Designing a minibinder against a polyketide cyclase / dehydrase family protein

The starting design is a 91-residue helical minibinder set against a Terrabacteria protein of the polyketide cyclase / dehydrase and lipid transport family, whose sequence here may be a single domain. Every structure and binding effect below is predicted by computation, and none was measured.

Target sequence: MRTKTDIRFTVDAGPAHVLDVLAAIELLPEWSMYRDARVATRYENGRPRRVYVTADVLGSSDLQVLEYEWTDNRSSWQVVDSSRGIGGGGWFEVAEDPAGTRVWYHTELQSGLPLPGLLMKRTVQRWHETVAQNFVEFAESYPENEKFPSL

Starting binder sequence: MEDEDKELSEEQKEFFESYIKKMESEVEKYEKRKAGGEELSNPSKKFIKVYIFDIEEFMEYLEEEYKDNEEARKFVEALRELRKKLEELLQ

A model of the two together, with the target as the first chain:
């Protein structure tokens, strides 16, 4: 089953800061449902490329390898390996906004969980809404002029 | 009138059994951290609220689709106990 979410929100910080927060992979546990996160490889510009995470999917742990891609306005990832056969990916796309940064948070989850599609949609949507709220608070609390330790 | 023996699939039984066991483990971890003097972080509190919401969705699903099923009732009771413990963690 494939479940998609789309969440739009604003961050009171600049787009470059938002992308830098997203690139601080070791800080994912501070705002997301990833329990462990580490960078395995990086692009020449220092952005994360391959990332190892432990994901919490409806109370179950999944060990995943994520492959990231970056542009001037997007951080995106795909699940390229999963211990439980879970697939998917997503992106954060940013744009300037008078109130700071407008963000489009898109996710796709591909799983074989034995639940009805509407139930999956509601629970996954609620999950990502909470991730987005936590991200806004985290990104706004982190000073724009400070360097991230892992960049 | 639905007078049939509607049963959970084996995959569904395994899912709910595994979910309840994992959530019991998560509750114990939060309880241990609080007993050790840690304050729950705001992200953790928000995720606990998501767990409560998911549990309520699962209870509603089981109660509506499997209302006469004894195994479903046992899952609902276990989920109800987990919800109570999660709610207590937020106090």
């Amino acid at each position: 089953m494939r479940t998609k979410t789309d969440i739009r929100f604003t961050v009171d910080a600049g787009p470059a800061h938002v992308l830098d927060v997203l690139a601080a992979i070791e800080l994912l546990p501070e705002w997301s449902m990833y329990r462990d996160a580490r960078v395995a490889t990086r692009y020449e510009n220092g952005r994360p490329r391959r990332v190892y995470v432990t994901a919490d999917v409806l109370g179950s742990s999944d060990l995943q390898v994520l492959e990231y891609e970056w542009t001037d306005n997007r951080s995106s990832w795909q699940v390229v390996d999963s211990s439980r056969g879970i697939g998917g990916g997503g992106w954060f796309e940013v744009a300037e906004d008078p109130a700071g940064t407008r963000v489009w948070y898109h996710t796709e989850l591909q799983s074989g969980l034995p639940l009805p599609g509407l139930l999956m949609k509601r629970t996954v949507q609620r999950w990502h809404e909470t991730v987005a709220q936590n991200f806004v608070e985290f990104a706004e609390s982190y000073p724009e002029n400070e360097k991230f330790p892992s960049l | 009138m639905e007078d049939e023996d509607k049963e959970l699939s084996e995959e569904q039984k395994e899912f709910f059994e595994s979910y309840i066991k994992k959530m019991e483990s998560e509750v114990e971890k939060y309880e241990k951290r609080k007993a050790g003097g840690e304050e729950l972080s705001n992200p953790s509190k928000k995720f606990i609220k998501v767990y409560i919401f998911d549990i309520e969705e699962f209870m509603e699903y089981l109660e509506e689709e499997y209302k006469d099923n004894e195994e479903a009732r046992k899952f609902v009771e276990a989920l109800r106990e987990l919800r109570k413990k999660l709610e207590e963690l937020l106090q």

The binder's first helix lies across two target loops, with binder Phe15 against target Leu113, Pro114 and Leu115, and binder Tyr19 against target Leu58 and Gly59. Its second helix follows the target helix that runs from Leu119 to Glu137. Mutations always refer to the binder, and the starting design is the first running best.

If you tried F15M, F53D and Y61A together, what would you anticipate for binding? A large predicted decline, with no reliable placement of the binder. Three aromatic rings disappear: binder Phe15 from the target's Leu113 to Leu115 loop, Phe53 from target Arg126, and Tyr61 from target Pro116 and Leu119. Losing so much nonpolar surface probably matters, though no one mutation can be blamed.

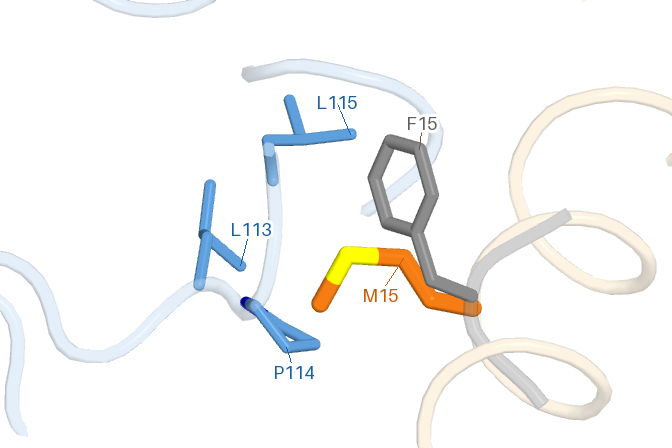
F15M beside target Leu113, Pro114 and Leu115, with the old side chain gray, the new one orange and target residues blue. Only one of the repeated predictions is pictured each time, with dashes for its possible hydrogen bonds; a bond that most other predictions lack is treated as absent in the text.

What are P43A, D54I and E65D likely to do to binding? They are predicted to enhance it, and all three are carried forward. Binder Asp54 touched only target Thr123, whereas Ile54 also reaches target Leu58 and Trp127, greasy neighbors that should suit a hydrocarbon better than a carboxylate. Binder Ala43 only grazes target Glu30 and Asn134, and position 65 makes no lasting contact. Ile54 is a plausible source of the gain, but is not tested alone.

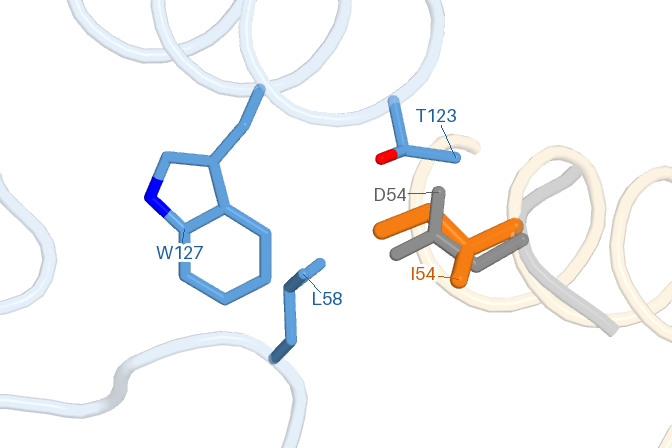
D54I with target Leu58, Thr123 and Trp127.

Would V50Y with F58L leave the binder binding any differently from the running best? Yes, more weakly in the prediction. Binder Tyr50 adds target Arg126 to the Trp127 and Thr130 that valine touched, while binder Leu58 keeps target Leu115 but loses Leu119. Nearby, binder Phe47 leaves target Val131 and binder Ile54 leaves target Trp127, so the large ring may be displacing its neighbors.

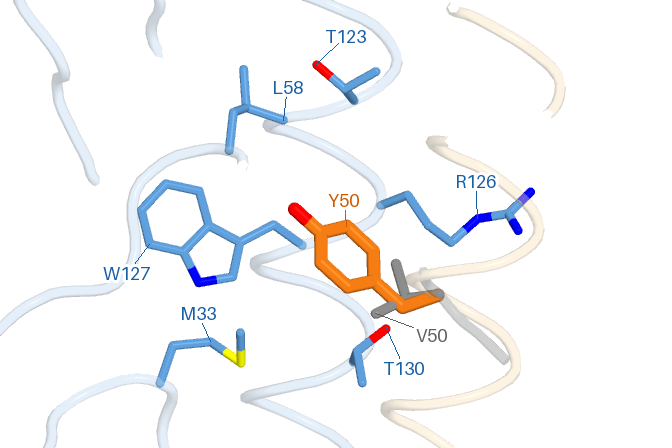
V50Y among target Leu58, Arg126, Trp127 and Thr130.

Consider K46N with V50A. Does the pair raise, lower or preserve binding? It raises predicted binding, and this design becomes the running best. Binder Lys46 gives up a salt bridge to target Glu137, but Asn46 hydrogen-bonds to target Asn134, as does the backbone of binder Ala43. Binder Ala50 touches only target Thr130. The shorter side chains may let the helix settle against Asn134, although the credit cannot be divided between them.

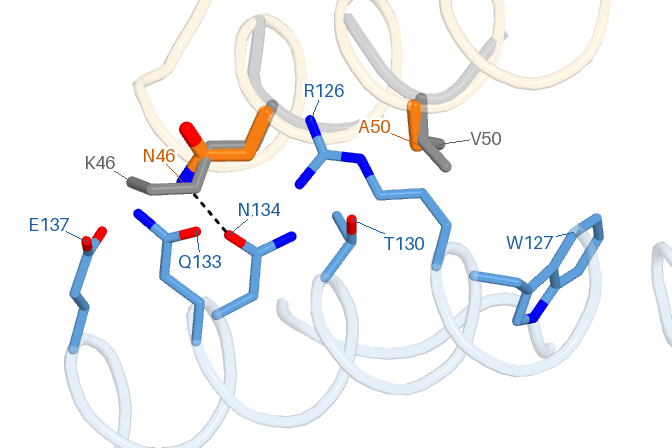
K46N and V50A near target Trp127, Thr130, Asn134 and Glu137.

Gain, loss or no change from K49E and E87K? No real change is predicted, and neither is kept. Binder residue 49 merely brushes target Arg126 as either lysine or glutamate, and binder residue 87 has no persistent contact. Charge reversals this peripheral seem to matter little.

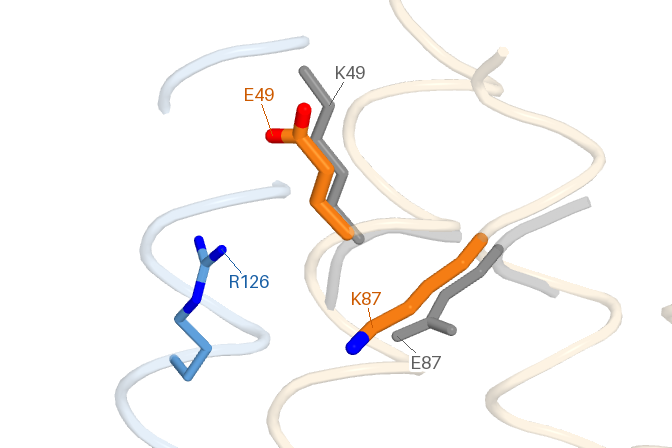
K49E and E87K, with target Arg126.

What outcome would you anticipate from N42R with A50Y? A steep decline in predicted binding. Binder Arg42 only skims target Glu137, much as asparagine did. Binder Tyr50 spreads over target Arg126, Trp127 and Thr130, while the hydrogen bonds from binder residues 43 and 46 to target Asn134 vanish. Tyrosine at 50 has again accompanied a loss, suggesting that its bulk props the helices apart.

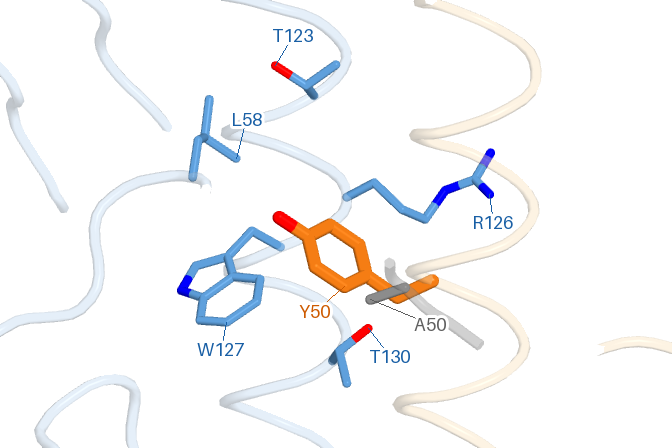
A50Y against target Arg126, Trp127 and Thr130.

What are F47M and Y61F likely to do? Probably nothing to predicted binding, so the running best stands. Binder Phe47 nestled among target Trp31, Ser32, Met33, Thr130 and Val131, whereas methionine makes only glancing contacts. The contacts do not explain why that costs so little. Binder Phe61 still covers target Pro116 and Leu119, so the hydroxyl there appears dispensable.

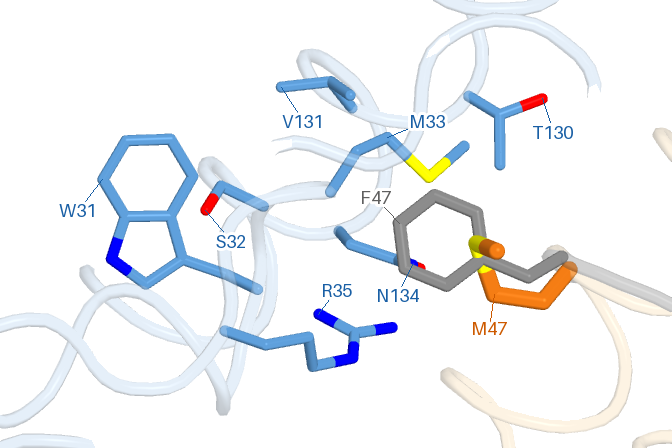
F47M near target Trp31, Ser32, Met33, Thr130 and Val131.

Would K6R with I54T make the binder hold the target any differently? No, essentially no differently in the model, and both are set aside. Binder residue 6 stays clear of the target. Binder Thr54 keeps target Thr123 but loses target Leu58, while binder Glu57 regains target Leu119. Threonine is uncharged and branches near the backbone like isoleucine, which may be enough here.

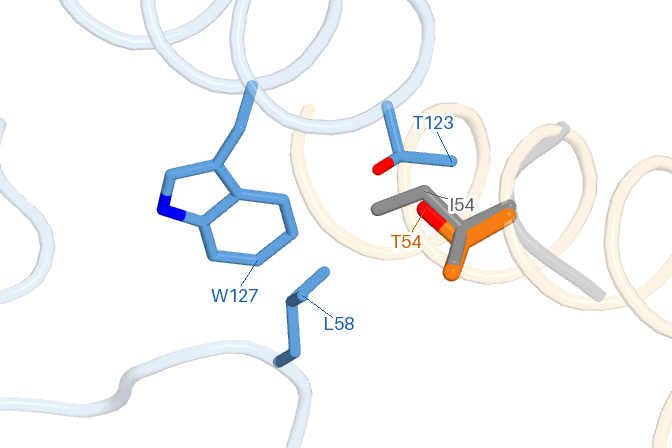
I54T with target Leu58, Thr123 and Trp127.

Consider F47L with F53Y. Is binding raised, lowered or preserved? It is predicted to be preserved, and the running best stays. Binder Leu47 trades the phenylalanine's broad contacts for target Trp127, and binder Tyr53 lies against target Arg126 as the old ring did. A new salt bridge from binder Lys22 to target Asp56 and a hydrogen bond from binder Asn46 to target Gln133 may compensate.

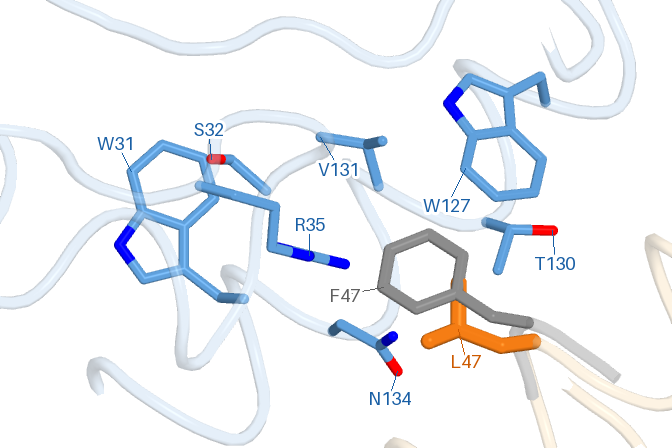
F47L near target Trp31, Ser32, Trp127 and Val131.

Gain, loss or no change from F15Y and F58L? No change to speak of is predicted, so neither is retained. Binder Tyr15 keeps the ring's contacts with target Leu113, Pro114 and Leu115 and adds a hydrogen bond to the backbone of target Leu58. Binder Leu58 touches target Leu115 but no longer Leu119. These small differences may be negligible or may cancel.

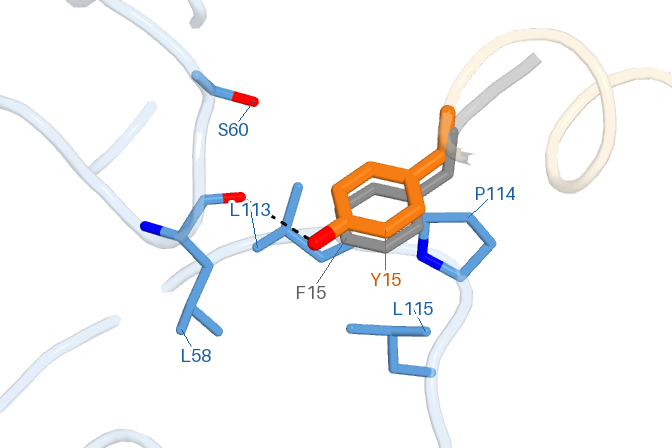
F15Y with target Leu58, Leu113, Pro114 and Leu115.

If you tried Y19R, I54L and Y61M, what would you expect? A large drop in computed binding. Binder Arg19 hydrogen-bonds to the backbone of target Leu58 but brings its positive charge close to target Arg84. Binder Leu54 exchanges target Thr123 for Trp127, and binder Met61 exchanges target Pro116 for Leu115. The whole binder shifts, breaking the backbone hydrogen bond to target Asn134. Charge repulsion is one possible cause among the three changes.

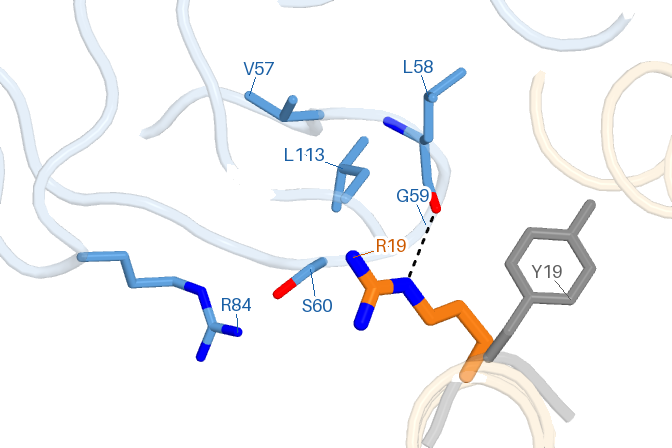
Y19R near target Leu58, Gly59 and Arg84.

What are Y19H, E57P and Y61D likely to do to binding? They are predicted to diminish it severely, and the model finds no convincing bound arrangement. Binder Tyr19 had covered target Leu58 and Gly59, and binder Glu57 had formed a salt bridge with target Arg122. Proline removes that charge and tends to disrupt helices, while aspartate at 61 is a poor match for nonpolar target Pro116 and Leu119. Any of these could contribute.

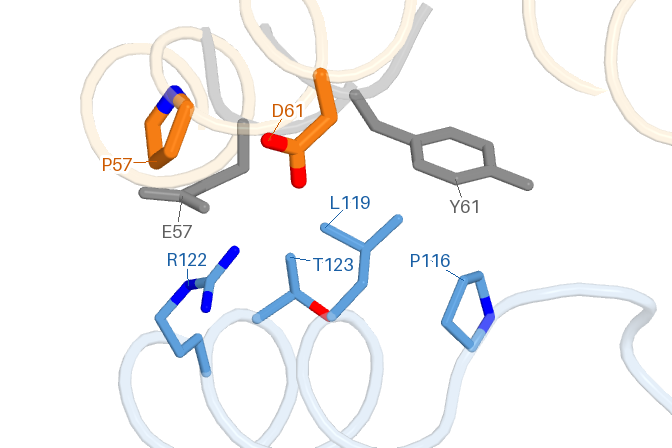
E57P and Y61D, laid onto the earlier design's pose, with target Pro116, Leu119, Arg122 and Thr123.

Would N42H with A50I bind any differently from the running best? Yes, much more weakly, as modelled. Binder His42 hydrogen-bonds to target Glu30, and binder Ile50 replaces alanine's snug contact with target Thr130 by several faint ones. The binder moves, and its Gln12 and Phe16 lose target Pro114 and Leu115. Crowding at 50, a pull from the histidine, or both could be responsible.

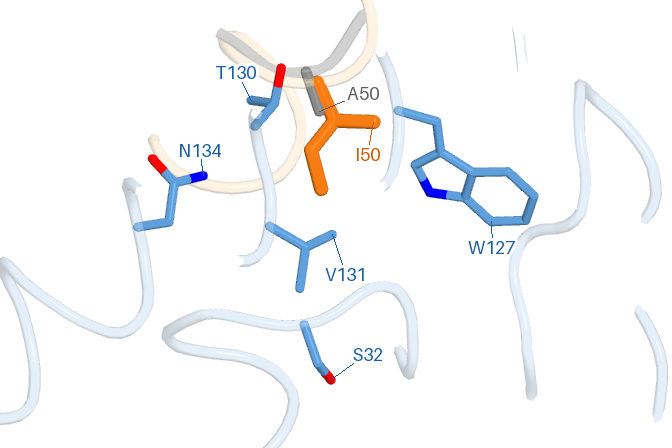
A50I near target Trp127, Thr130 and Val131, with the old binder laid onto the new pose.

Consider E11L, F47Y and Y61S. Do they raise, lower or preserve binding? They lower it, by prediction. Binder residue 11 touches target Pro114 either way. Binder Tyr47 hydrogen-bonds to the backbone of target Trp31 but leaves target Ser32 and Met33. Binder Ser61 scarcely reaches target Pro116 and Leu119, and binder Gln12 loses its hydrogen bond to the Pro114 backbone. Since 47 has tolerated other changes, the missing ring at 61 is the likelier cause.

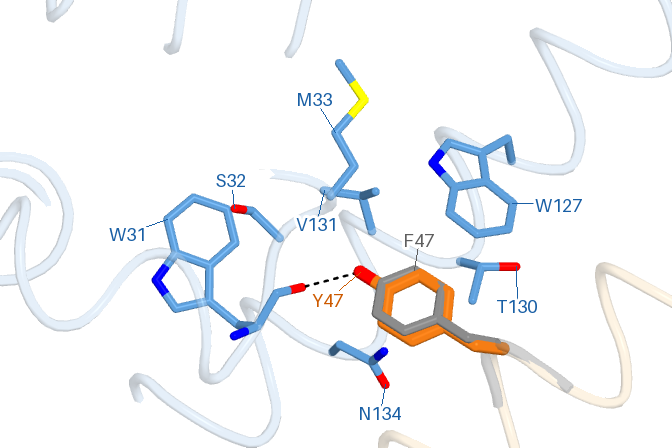
F47Y with target Trp31, Trp127, Thr130 and Val131.

Gain, loss or no change from Y19F and F53Y? No appreciable change is predicted, and the running best remains. Binder Phe19 still rests on target Leu58 and Gly59, and binder Tyr53 on target Arg126. At both positions the ring seems to do the work, with or without a hydroxyl.

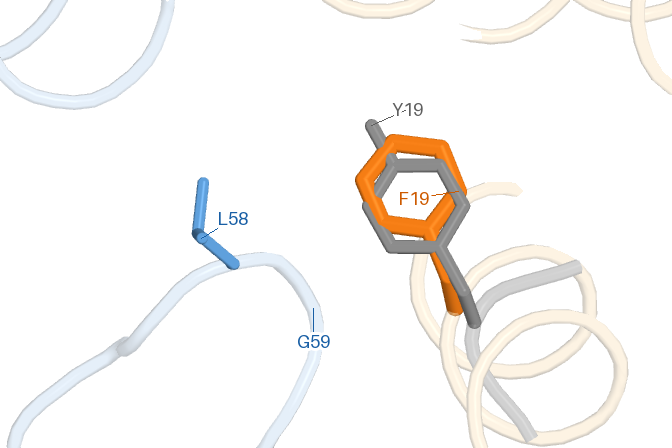
Y19F against target Leu58 and Gly59.

What would you anticipate from E7V with F58L? Essentially no change in predicted binding, and neither is adopted. Binder residue 7 sits in a loop without lasting target contact, and binder Leu58 again keeps target Leu115 while losing Leu119. Leucine has now been tolerated here twice, which points toward V50Y as the cause of the loss when those two were paired.

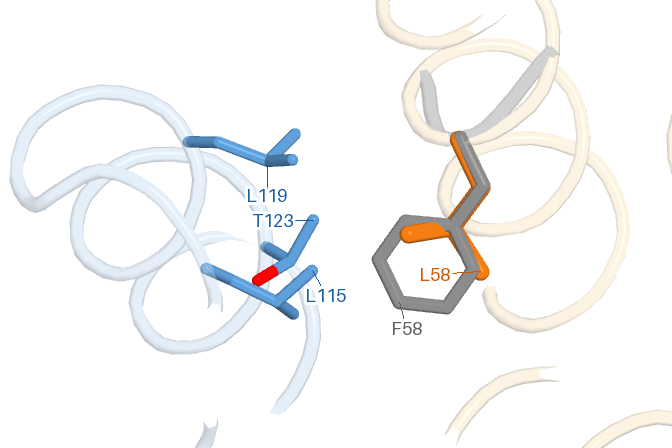
F58L with target Leu115, Leu119 and Thr123.

What are N46D, A50E and I54L likely to do? They are predicted to weaken binding greatly. Binder Asp46 loses the hydrogen bond to target Asn134 and sits near the like charge of target Glu137. Binder Leu54 keeps isoleucine's partners. Binder Glu50 gains a salt bridge to target Arg126 and a hydrogen bond to target Thr130, yet the first helix loses contacts with target Leu58, Gly59 and Leu115. The new polar bonds apparently cannot offset the poorer overall fit.

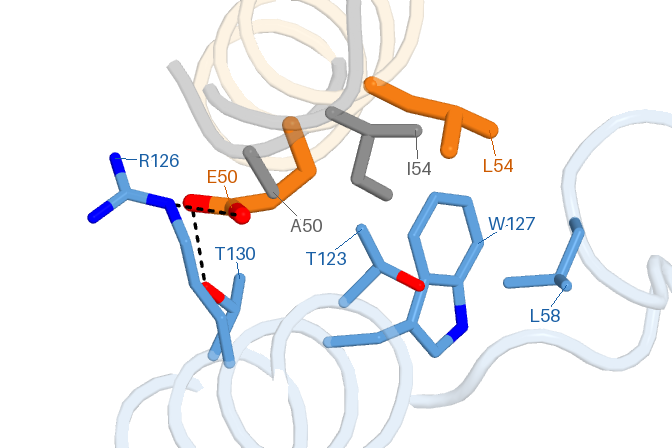
A50E and I54L with target Leu58, Thr123, Arg126, Trp127 and Thr130.

Would N46Q, F47I and Y61W leave binding any different? No, it is predicted to be about the same, and they are not kept. Binder Gln46 only brushes target Asn134 and its neighbors, so that side-chain hydrogen bond seems not to be essential. Binder Ile47 leans on target Trp127, binder Trp61 still covers target Pro116 and Leu119, and binder Lys22 gains a salt bridge to target Asp56.

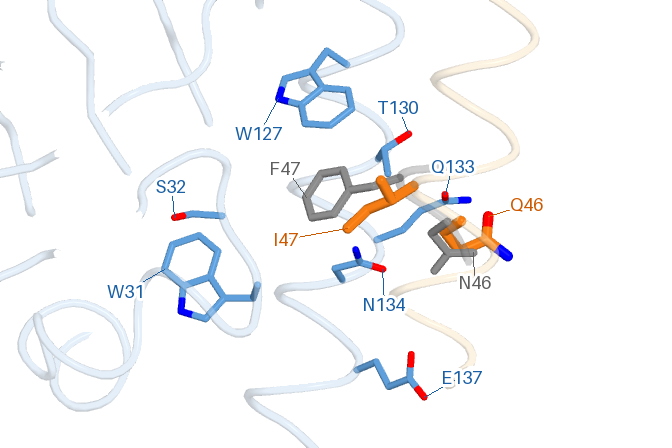
F47I and N46Q near target Trp127, Thr130, Gln133 and Asn134.

The best design overall comes from the fourth trial and carries P43A, K46N, V50A, D54I and E65D. Its predicted binding is far better than the start's, and its interface is modelled with confidence.

Final binder sequence: MEDEDKELSEEQKEFFESYIKKMESEVEKYEKRKAGGEELSNASKNFIKAYIFIIEEFMEYLEEDYKDNEEARKFVEALRELRKKLEELLQ

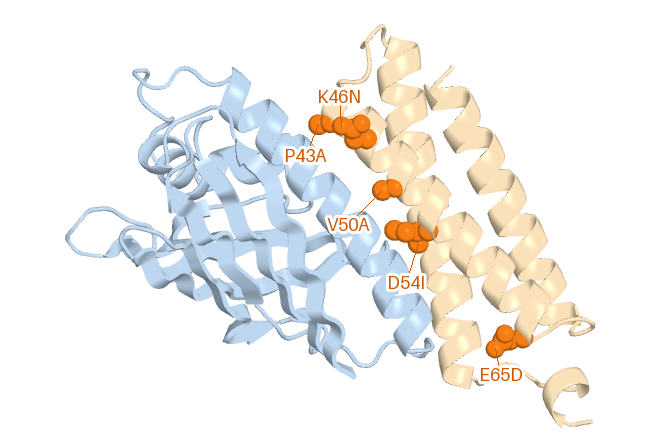
The whole final complex, with the target pale blue, the binder pale orange and side chains that differ from the start as orange spheres.

The predictions favor a binder that covers the target's nonpolar loops and lies close along its helix, though each preference is inferred from mutations made in groups. Aromatic rings suit binder position 15 at target Leu113 to Leu115, position 19 at target Leu58 and Gly59, position 53 at target Arg126, and position 61 at target Pro116 and Leu119. Phenylalanine and tyrosine serve about equally at all four, and tryptophan also fits at 61. Binder positions 47 and 58 accept smaller hydrophobic residues in place of phenylalanine.

Along the target helix, the predictions favor alanine at binder position 50, alanine at 43 and a neutral amide at 46 beside target Asn134, and isoleucine or threonine at 54, with binder Glu57 paired to target Arg122. They disfavor designs with bulk at 50, no ring at 61, proline in the second helix, or like charges facing target Arg84 or Glu137. Leucine at 54 appears only in designs with much weaker predicted binding, so it is unproven. Extra contacts at one position are no advantage if the rest of the binder loses its seat.